Engineer: The site on this RelE/ParE family toxin from Saprospirales is mostly helical, mixing greasy side chains with acidic ones. How does a nanobody cover the former while satisfying the latter?

The target is: MALRLEWTERAIIHLEELLNYWEDRNASKTYSLKLYSWIQTALKLLSYYPKSGRKTDNKRLFKKTVKDYFIYYTFDTNTLTIIAIIDIRRDPEYLKKFENIKIRH

The starting nanobody, numbered sequentially along its chain, is: EVQLVESGGGLVQPGGSLRLSCAASGGPSSFYGMGWFRQAPGKEREFVAAIRLDGFFKAYADSVKGRFTISADNSKNTAYLQMNSLKPEDTAVYYCAKNLRTKPEDWGQGTLVTVSS

The two are predicted to dock like this:
Amino acid sequence: MALRLEWTERAIIHLEELLNYWEDRNASKTYSLKLYSWIQTALKLLSYYPKSGRKTDNKRLFKKTVKDYFIYYTFDTNTLTIIAIIDIRRDPEYLKKFENIKIRH
Amino acid sequence: EVQLVESGGGLVQPGGSLRLSCAASGGPSSFYGMGWFRQAPGKEREFVAAIRLDGFFKAYADSVKGRFTISADNSKNTAYLQMNSLKPEDTAVYYCAKNLRTKPEDWGQGTLVTVSS
Repeated sequence: MALRLEWTERAIIHLEELLNYWEDRNASKTYSLKLYSWIQTALKLLSYYPKSGRKTDNKRLFKKTVKDYFIYYTFDTNTLTIIAIIDIRRDPEYLKKFENIKIRH
Repeated sequence: EVQLVESGGGLVQPGGSLRLSCAASGGPSSFYGMGWFRQAPGKEREFVAAIRLDGFFKAYADSVKGRFTISADNSKNTAYLQMNSLKPEDTAVYYCAKNLRTKPEDWGQGTLVTVSS
């Protein structure tokens, strides 16, 4: 049975920002719609197979790659929680720092 | 240009309920997000809740979880915010924003919610 998806405030803001970025940059929704669809597909698969992402140094934090982005998430018995969506080309020190932040359930 | 119209604000006693609406026109019909921010006098705006109109993604600020419920009617390009168990600290002007954009032209005019005995 699929886990229920929940979103943090940070994660939904990240989603809107990345979609806005591509829409504005391209003056078109074509890529932002594809990216949104790919994210939806990835999250649906994770809701059935939450361990299929990669573990980070934080034992409770996982990440999944979708195009140029890491989707960071945690999960428990019933829920998959989306923590952040971050461009994988960010400074490695930024990504490492983020992966050490405290995660609440 | 996207036009957003908030409605449903008013005066209510603590513990009461209100339902806010945000109707968008002129936007794309395929998908977009709608979000609520609020701003009390002398304070910075703060995030309240957001939904993608297909209903797949939604989120809440910690301060409103369990009390507020966001929903959407995709056929009407309208988002709703059901606010229950209202507290005096919820007093603010509530704004909706398409795609959570931060520029003033992307926000509605706001609707005042006052929670006071």

Analyst: We can compare mutants with the best design so far, the template. All structures and effects here are computed predictions about the interface, not measurements.

Engineer: What about D54V in CDR2 with P104W in CDR3?

Analyst: The predicted effect is strongly negative. The pose shifts, and valine trades aspartate's hydrogen bonds to target Y36 and Q40 for packing against L15, L19 and Y36. Neither residue at binder position 104 makes steady contact.

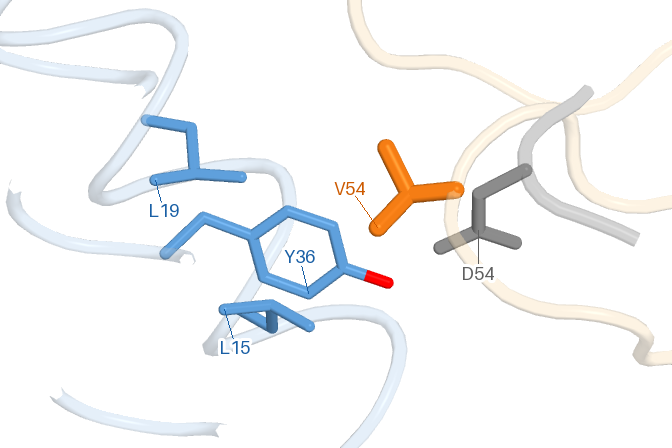
D54V near target L15, L19 and Y36, with the old binder overlaid on the new pose, the old side chain gray, the new orange and target residues blue. Dashes in these pictures mark polar contacts in a single prediction; the text counts only contacts that most of the models share.

Engineer: And S30R and F31Q in CDR1, R52S in CDR2 and N99S in CDR3?

Analyst: This mutant is expected to be a weaker binder. In a shifted pose, R30 pairs with target D24 and S99 hydrogen-bonds to E16. That apparently cannot repay losing F31's packing on target L33 and Y36 and R52's salt bridge to E16.

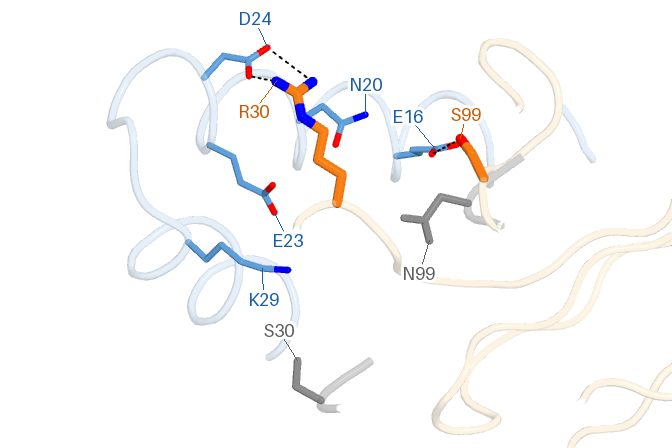
S30R and N99S near target E16, N20 and D24, with the old binder overlaid on the new pose.

Engineer: F57I and K58T, in CDR2?

Analyst: They are predicted to stabilize the complex, and both enter the template. Phenylalanine lay against target W7, L15, Y36, Q40 and L43; isoleucine covers W7, I12 and Y36. Position 58 only grazes W7 either way. The smaller, branched side chain may fit better, though neither swap is isolated.

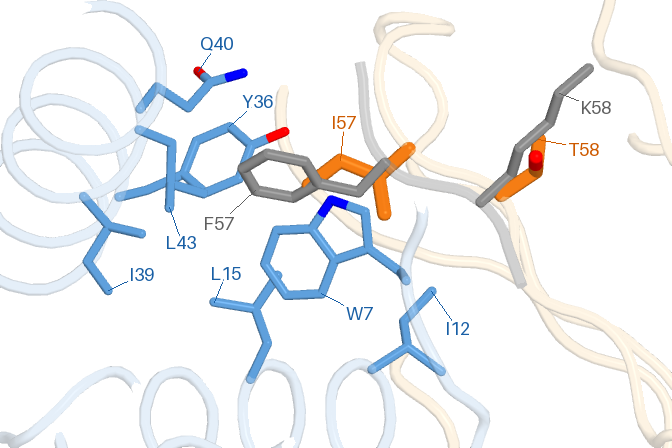
F57I and K58T near target W7, I12, L15 and Y36.

Engineer: Y32Q in CDR1, with I51S, T58R and A59G in CDR2?

Analyst: The mutant is expected to be a much weaker binder. Glycine loses alanine's packing on target W7 and I12, while the other three positions had little contact. Binder R52 also loses its salt bridge, so perhaps the loop is less well supported.

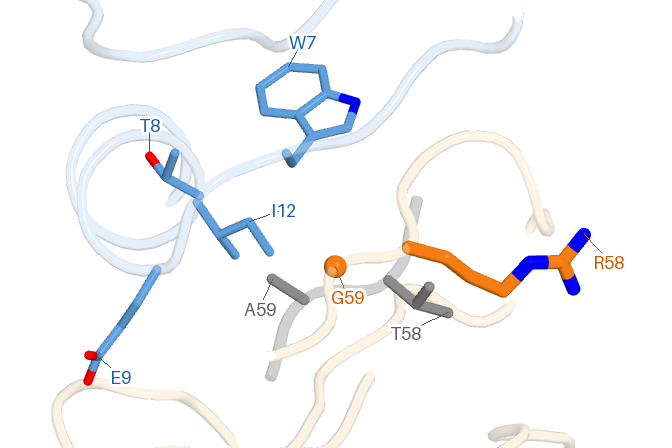
A59G and T58R near target W7, T8, E9 and I12.

Engineer: R101G and P104W, both in CDR3?

Analyst: The predicted effect is strongly negative. Glycine cannot supply arginine's hydrogen bond to target N20 or its salt bridge to D24, but no reliable pose emerges, so that explanation is tentative.

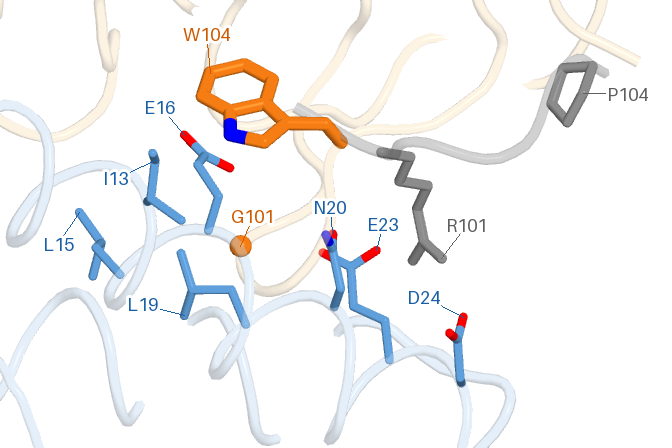
R101G and P104W near target N20, E23 and D24, with the mutant overlaid on the earlier pose.

Engineer: What do D54V and P104W do on the current template?

Analyst: They are predicted to destabilize the complex severely. Valine cannot keep the hydrogen bond to target Y36, though the pose is too uncertain to describe new contacts.

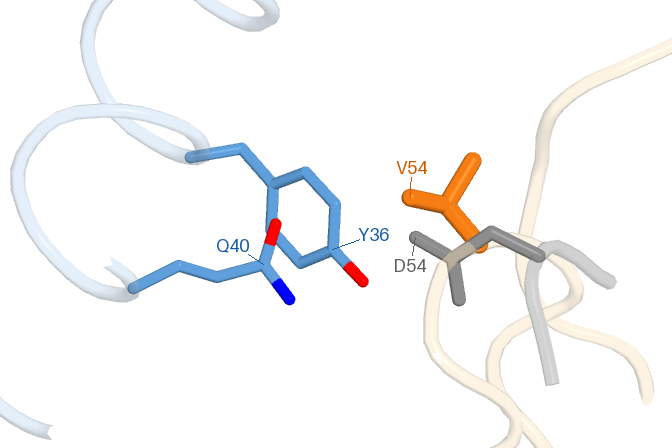
D54V near target Y36 and Q40, with the mutant overlaid on the earlier pose.

Engineer: A50D and R52L, in CDR2?

Analyst: A much weaker binder is expected, in a different pose. Alanine's packing on target I12 gives way to an aspartate close to E16, while leucine removes the salt bridge to that same glutamate. Attraction probably becomes repulsion.

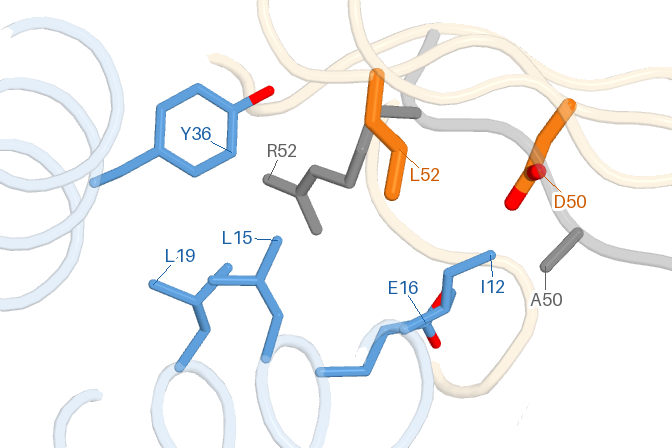
R52L and A50D near target I12, E16 and Y36.

Engineer: G33L in CDR1, with N99P, T102G and P104W in CDR3?

Analyst: The predicted effect is positive, and all four are carried forward. Leucine packs against target I12, I13 and E16, where glycine hardly reached. Proline exchanges hydrogen bonds to N20 for packing on I13 and E16, and G102 makes only glancing contact. W104 now hydrogen-bonds to E9 and rests on I13, so its effect seems to depend on context. Together they plausibly bury more of the helix.

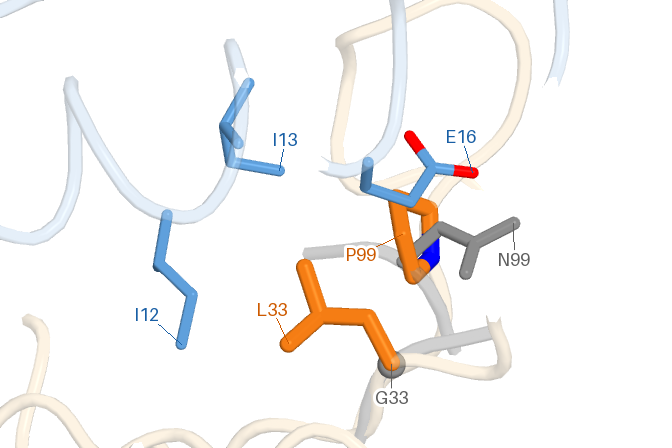
N99P and G33L near target I12, I13 and E16, with the old binder overlaid on the new pose.

Engineer: F31M in CDR1 and G102L in CDR3?

Analyst: The predicted effect is neutral, so the template stays. Methionine loses the ring's packing on target L19, S32 and L33, while leucine gains H14 and E17. The two may cancel.

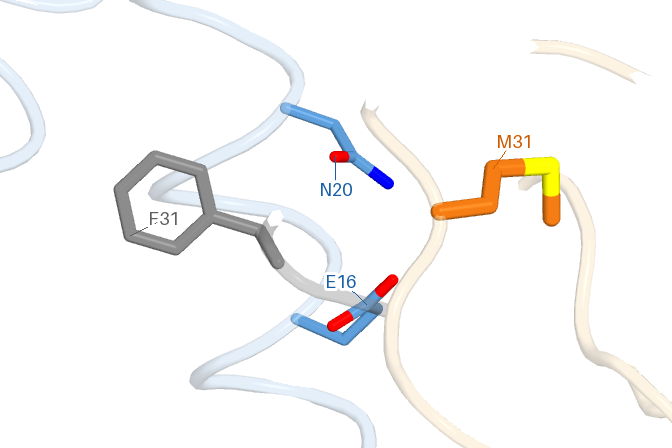
F31M near target E16 and N20, with the old binder overlaid on the new pose.

Engineer: S30N and L33W, in the binder's CDR1?

Analyst: Predicted stability is about unchanged, and neither is kept. Asparagine loses serine's hydrogen bond to target E23 and packing on K29. Tryptophan retains I12 and E16 and trades I13 for L15, but binder A50, I57 and P99 lose packing. The bulk seems merely to redistribute contact.

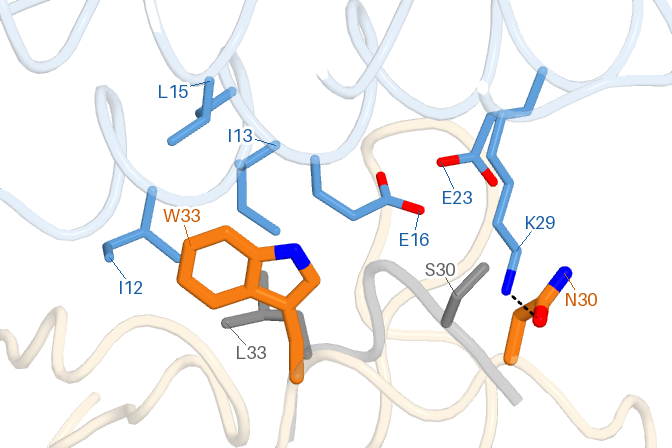
L33W and S30N near target I12, L15, E16, E23 and K29.

Engineer: L33V in CDR1 with I57S in CDR2?

Analyst: This mutant is expected to be a stronger binder and becomes the template. Valine keeps only target E16, and serine keeps W7 and I12 but releases Y36. Meanwhile binder F56 gains W7, L15 and Y36, suggesting that the smaller side chains let its ring settle into that hydrophobic patch.

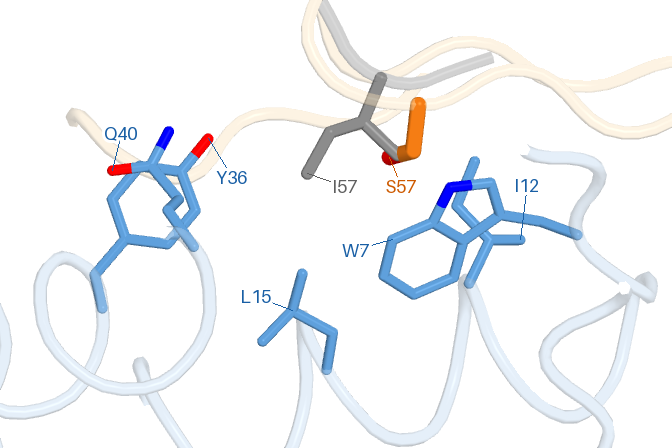
I57S near target W7, I12, L15 and Y36.

Engineer: R52L in CDR2 with R101G in CDR3?

Analyst: The pair is predicted to destabilize the complex. The salt bridges to target E16 and D24 both disappear. Leucine packs on L15 and Y36 without arginine's hydrogen bond to the latter, and binder F56 loses those two residues and W7.

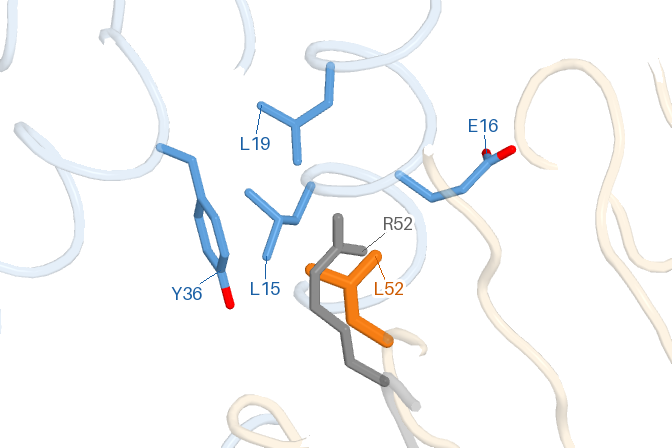
R52L near target L15, E16, L19 and Y36.

Engineer: F56T in CDR2 and G102E in CDR3?

Analyst: The predicted effect is large and negative. Threonine offers a hydrogen bond to target Y36 in place of a ring spanning W7, L15, Y36, Q40 and L43, probably leaving that patch exposed. Glutamate packs on I13, H14 and E17, but brings like charges together, and binder R101's salt bridge goes.

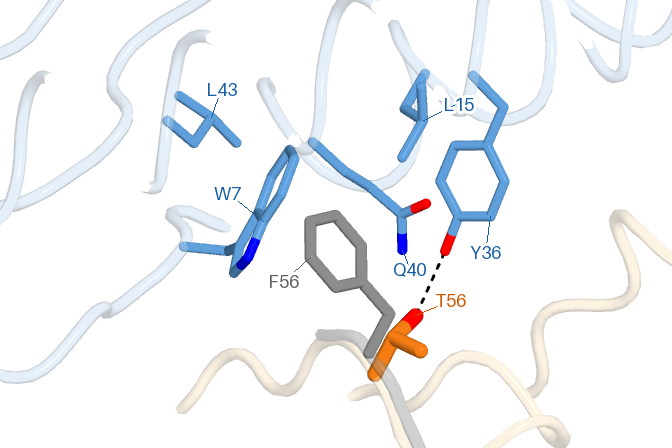
F56T near target W7, L15, Y36, Q40 and L43.

Engineer: S29H in CDR1, R52E and S57N in CDR2, and R101T in CDR3?

Analyst: We expect a far weaker binder. H29 gains a hydrogen bond to target D24, N57 bonds to W7 and Y36, and E52 keeps the bond to Y36. However, both arginine salt bridges vanish, along with much of binder F31's packing. Hydrogen bonds seem poor substitutes for charge pairing here.

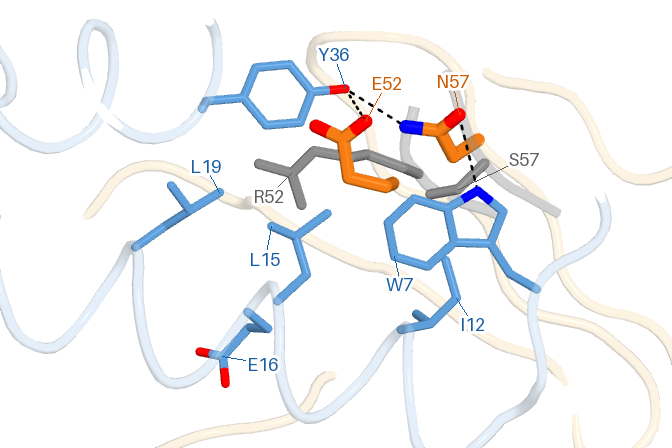
R52E and S57N near target W7, E16 and Y36.

Engineer: V33L in CDR1 with D54V in CDR2?

Analyst: The predicted effect is negative. Leucine regains target I12 and I13, but valine loses the hydrogen bond to Y36, and binder F56 lets go of W7, L15 and Y36. Extra packing at position 33 apparently does not compensate.

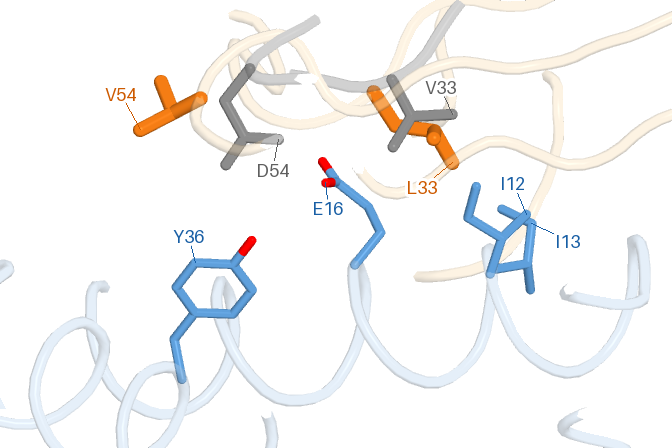
V33L and D54V near target I12, I13, E16 and Y36.

Engineer: D54V with S57I, both in CDR2?

Analyst: These are predicted to destabilize the complex. Isoleucine adds packing on target Y36, but binder positions 52 and 54 lose their hydrogen bonds to it, and F56 loses W7 and L15. Every mutant with D54V has scored behind its template, suggesting that Y36 favors a polar partner there, though the swap never appears alone.

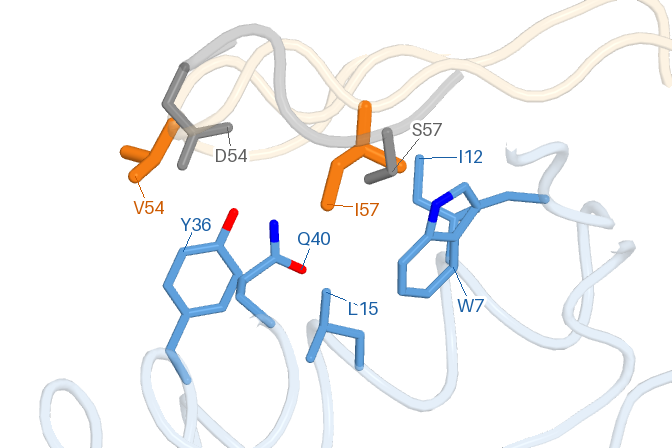
S57I and D54V near target W7, L15 and Y36.

Engineer: S57G and A59F, in CDR2?

Analyst: A much weaker binder is predicted. Glycine gives up serine's packing on target W7 and I12. Phenylalanine adds E9 to alanine's W7 and T8, yet binder A50, F56 and R101 each lose a contact, so the ring may disturb the fit.

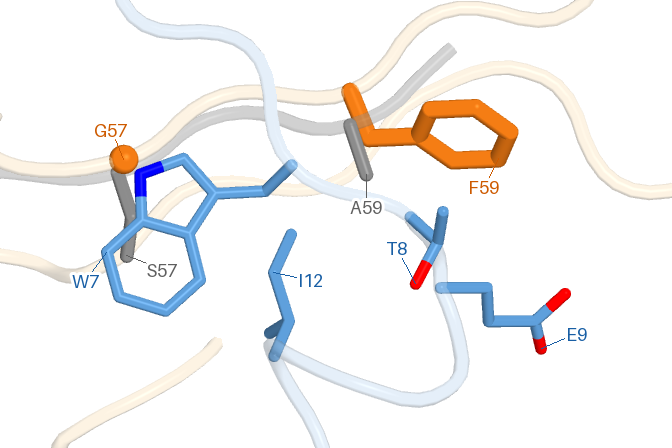
A59F and S57G near target W7, T8, E9 and I12.

Engineer: Which design comes out best overall?

Analyst: The one carrying G33V, F57S, K58T, N99P, T102G and P104W. It is expected to be a far stronger binder than the start, with a confidently modelled interface.

Its sequence is: EVQLVESGGGLVQPGGSLRLSCAASGGPSSFYVMGWFRQAPGKEREFVAAIRLDGFSTAYADSVKGRFTISADNSKNTAYLQMNSLKPEDTAVYYCAKPLRGKWEDWGQGTLVTVSS

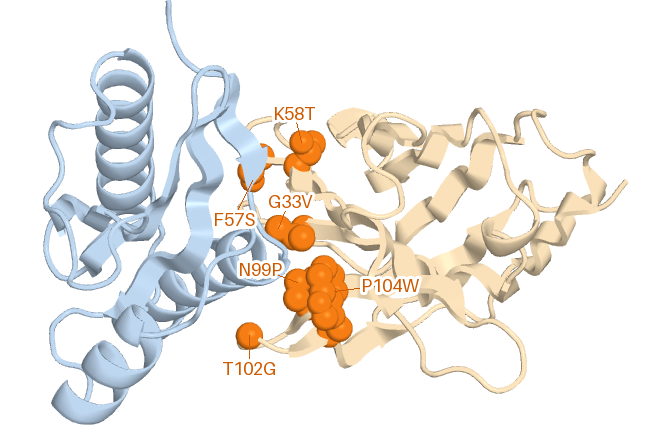
The final complex, with the target pale blue, the binder pale orange and side chains that differ from the start as orange spheres.

Engineer: So what does this target want from a binder?

Analyst: The predictions favor an aromatic ring at binder position 56, over target W7, L15, Y36, Q40 and L43, with modest side chains at 33, 57 and 59. They favor arginines at 52 and 101 to pair with target E16 and D24, and aspartate at 54 to hydrogen-bond with Y36. Binder P99 and W104 cover target I13, with W104 also bonding to E9, while F31 adds packing that seems more negotiable. Since the swaps came in groups, these roles are inferences. The predictions argue against removing the arginines, placing acids near target E16 or E17, and shrinking binder 57 or 59 all the way to glycine.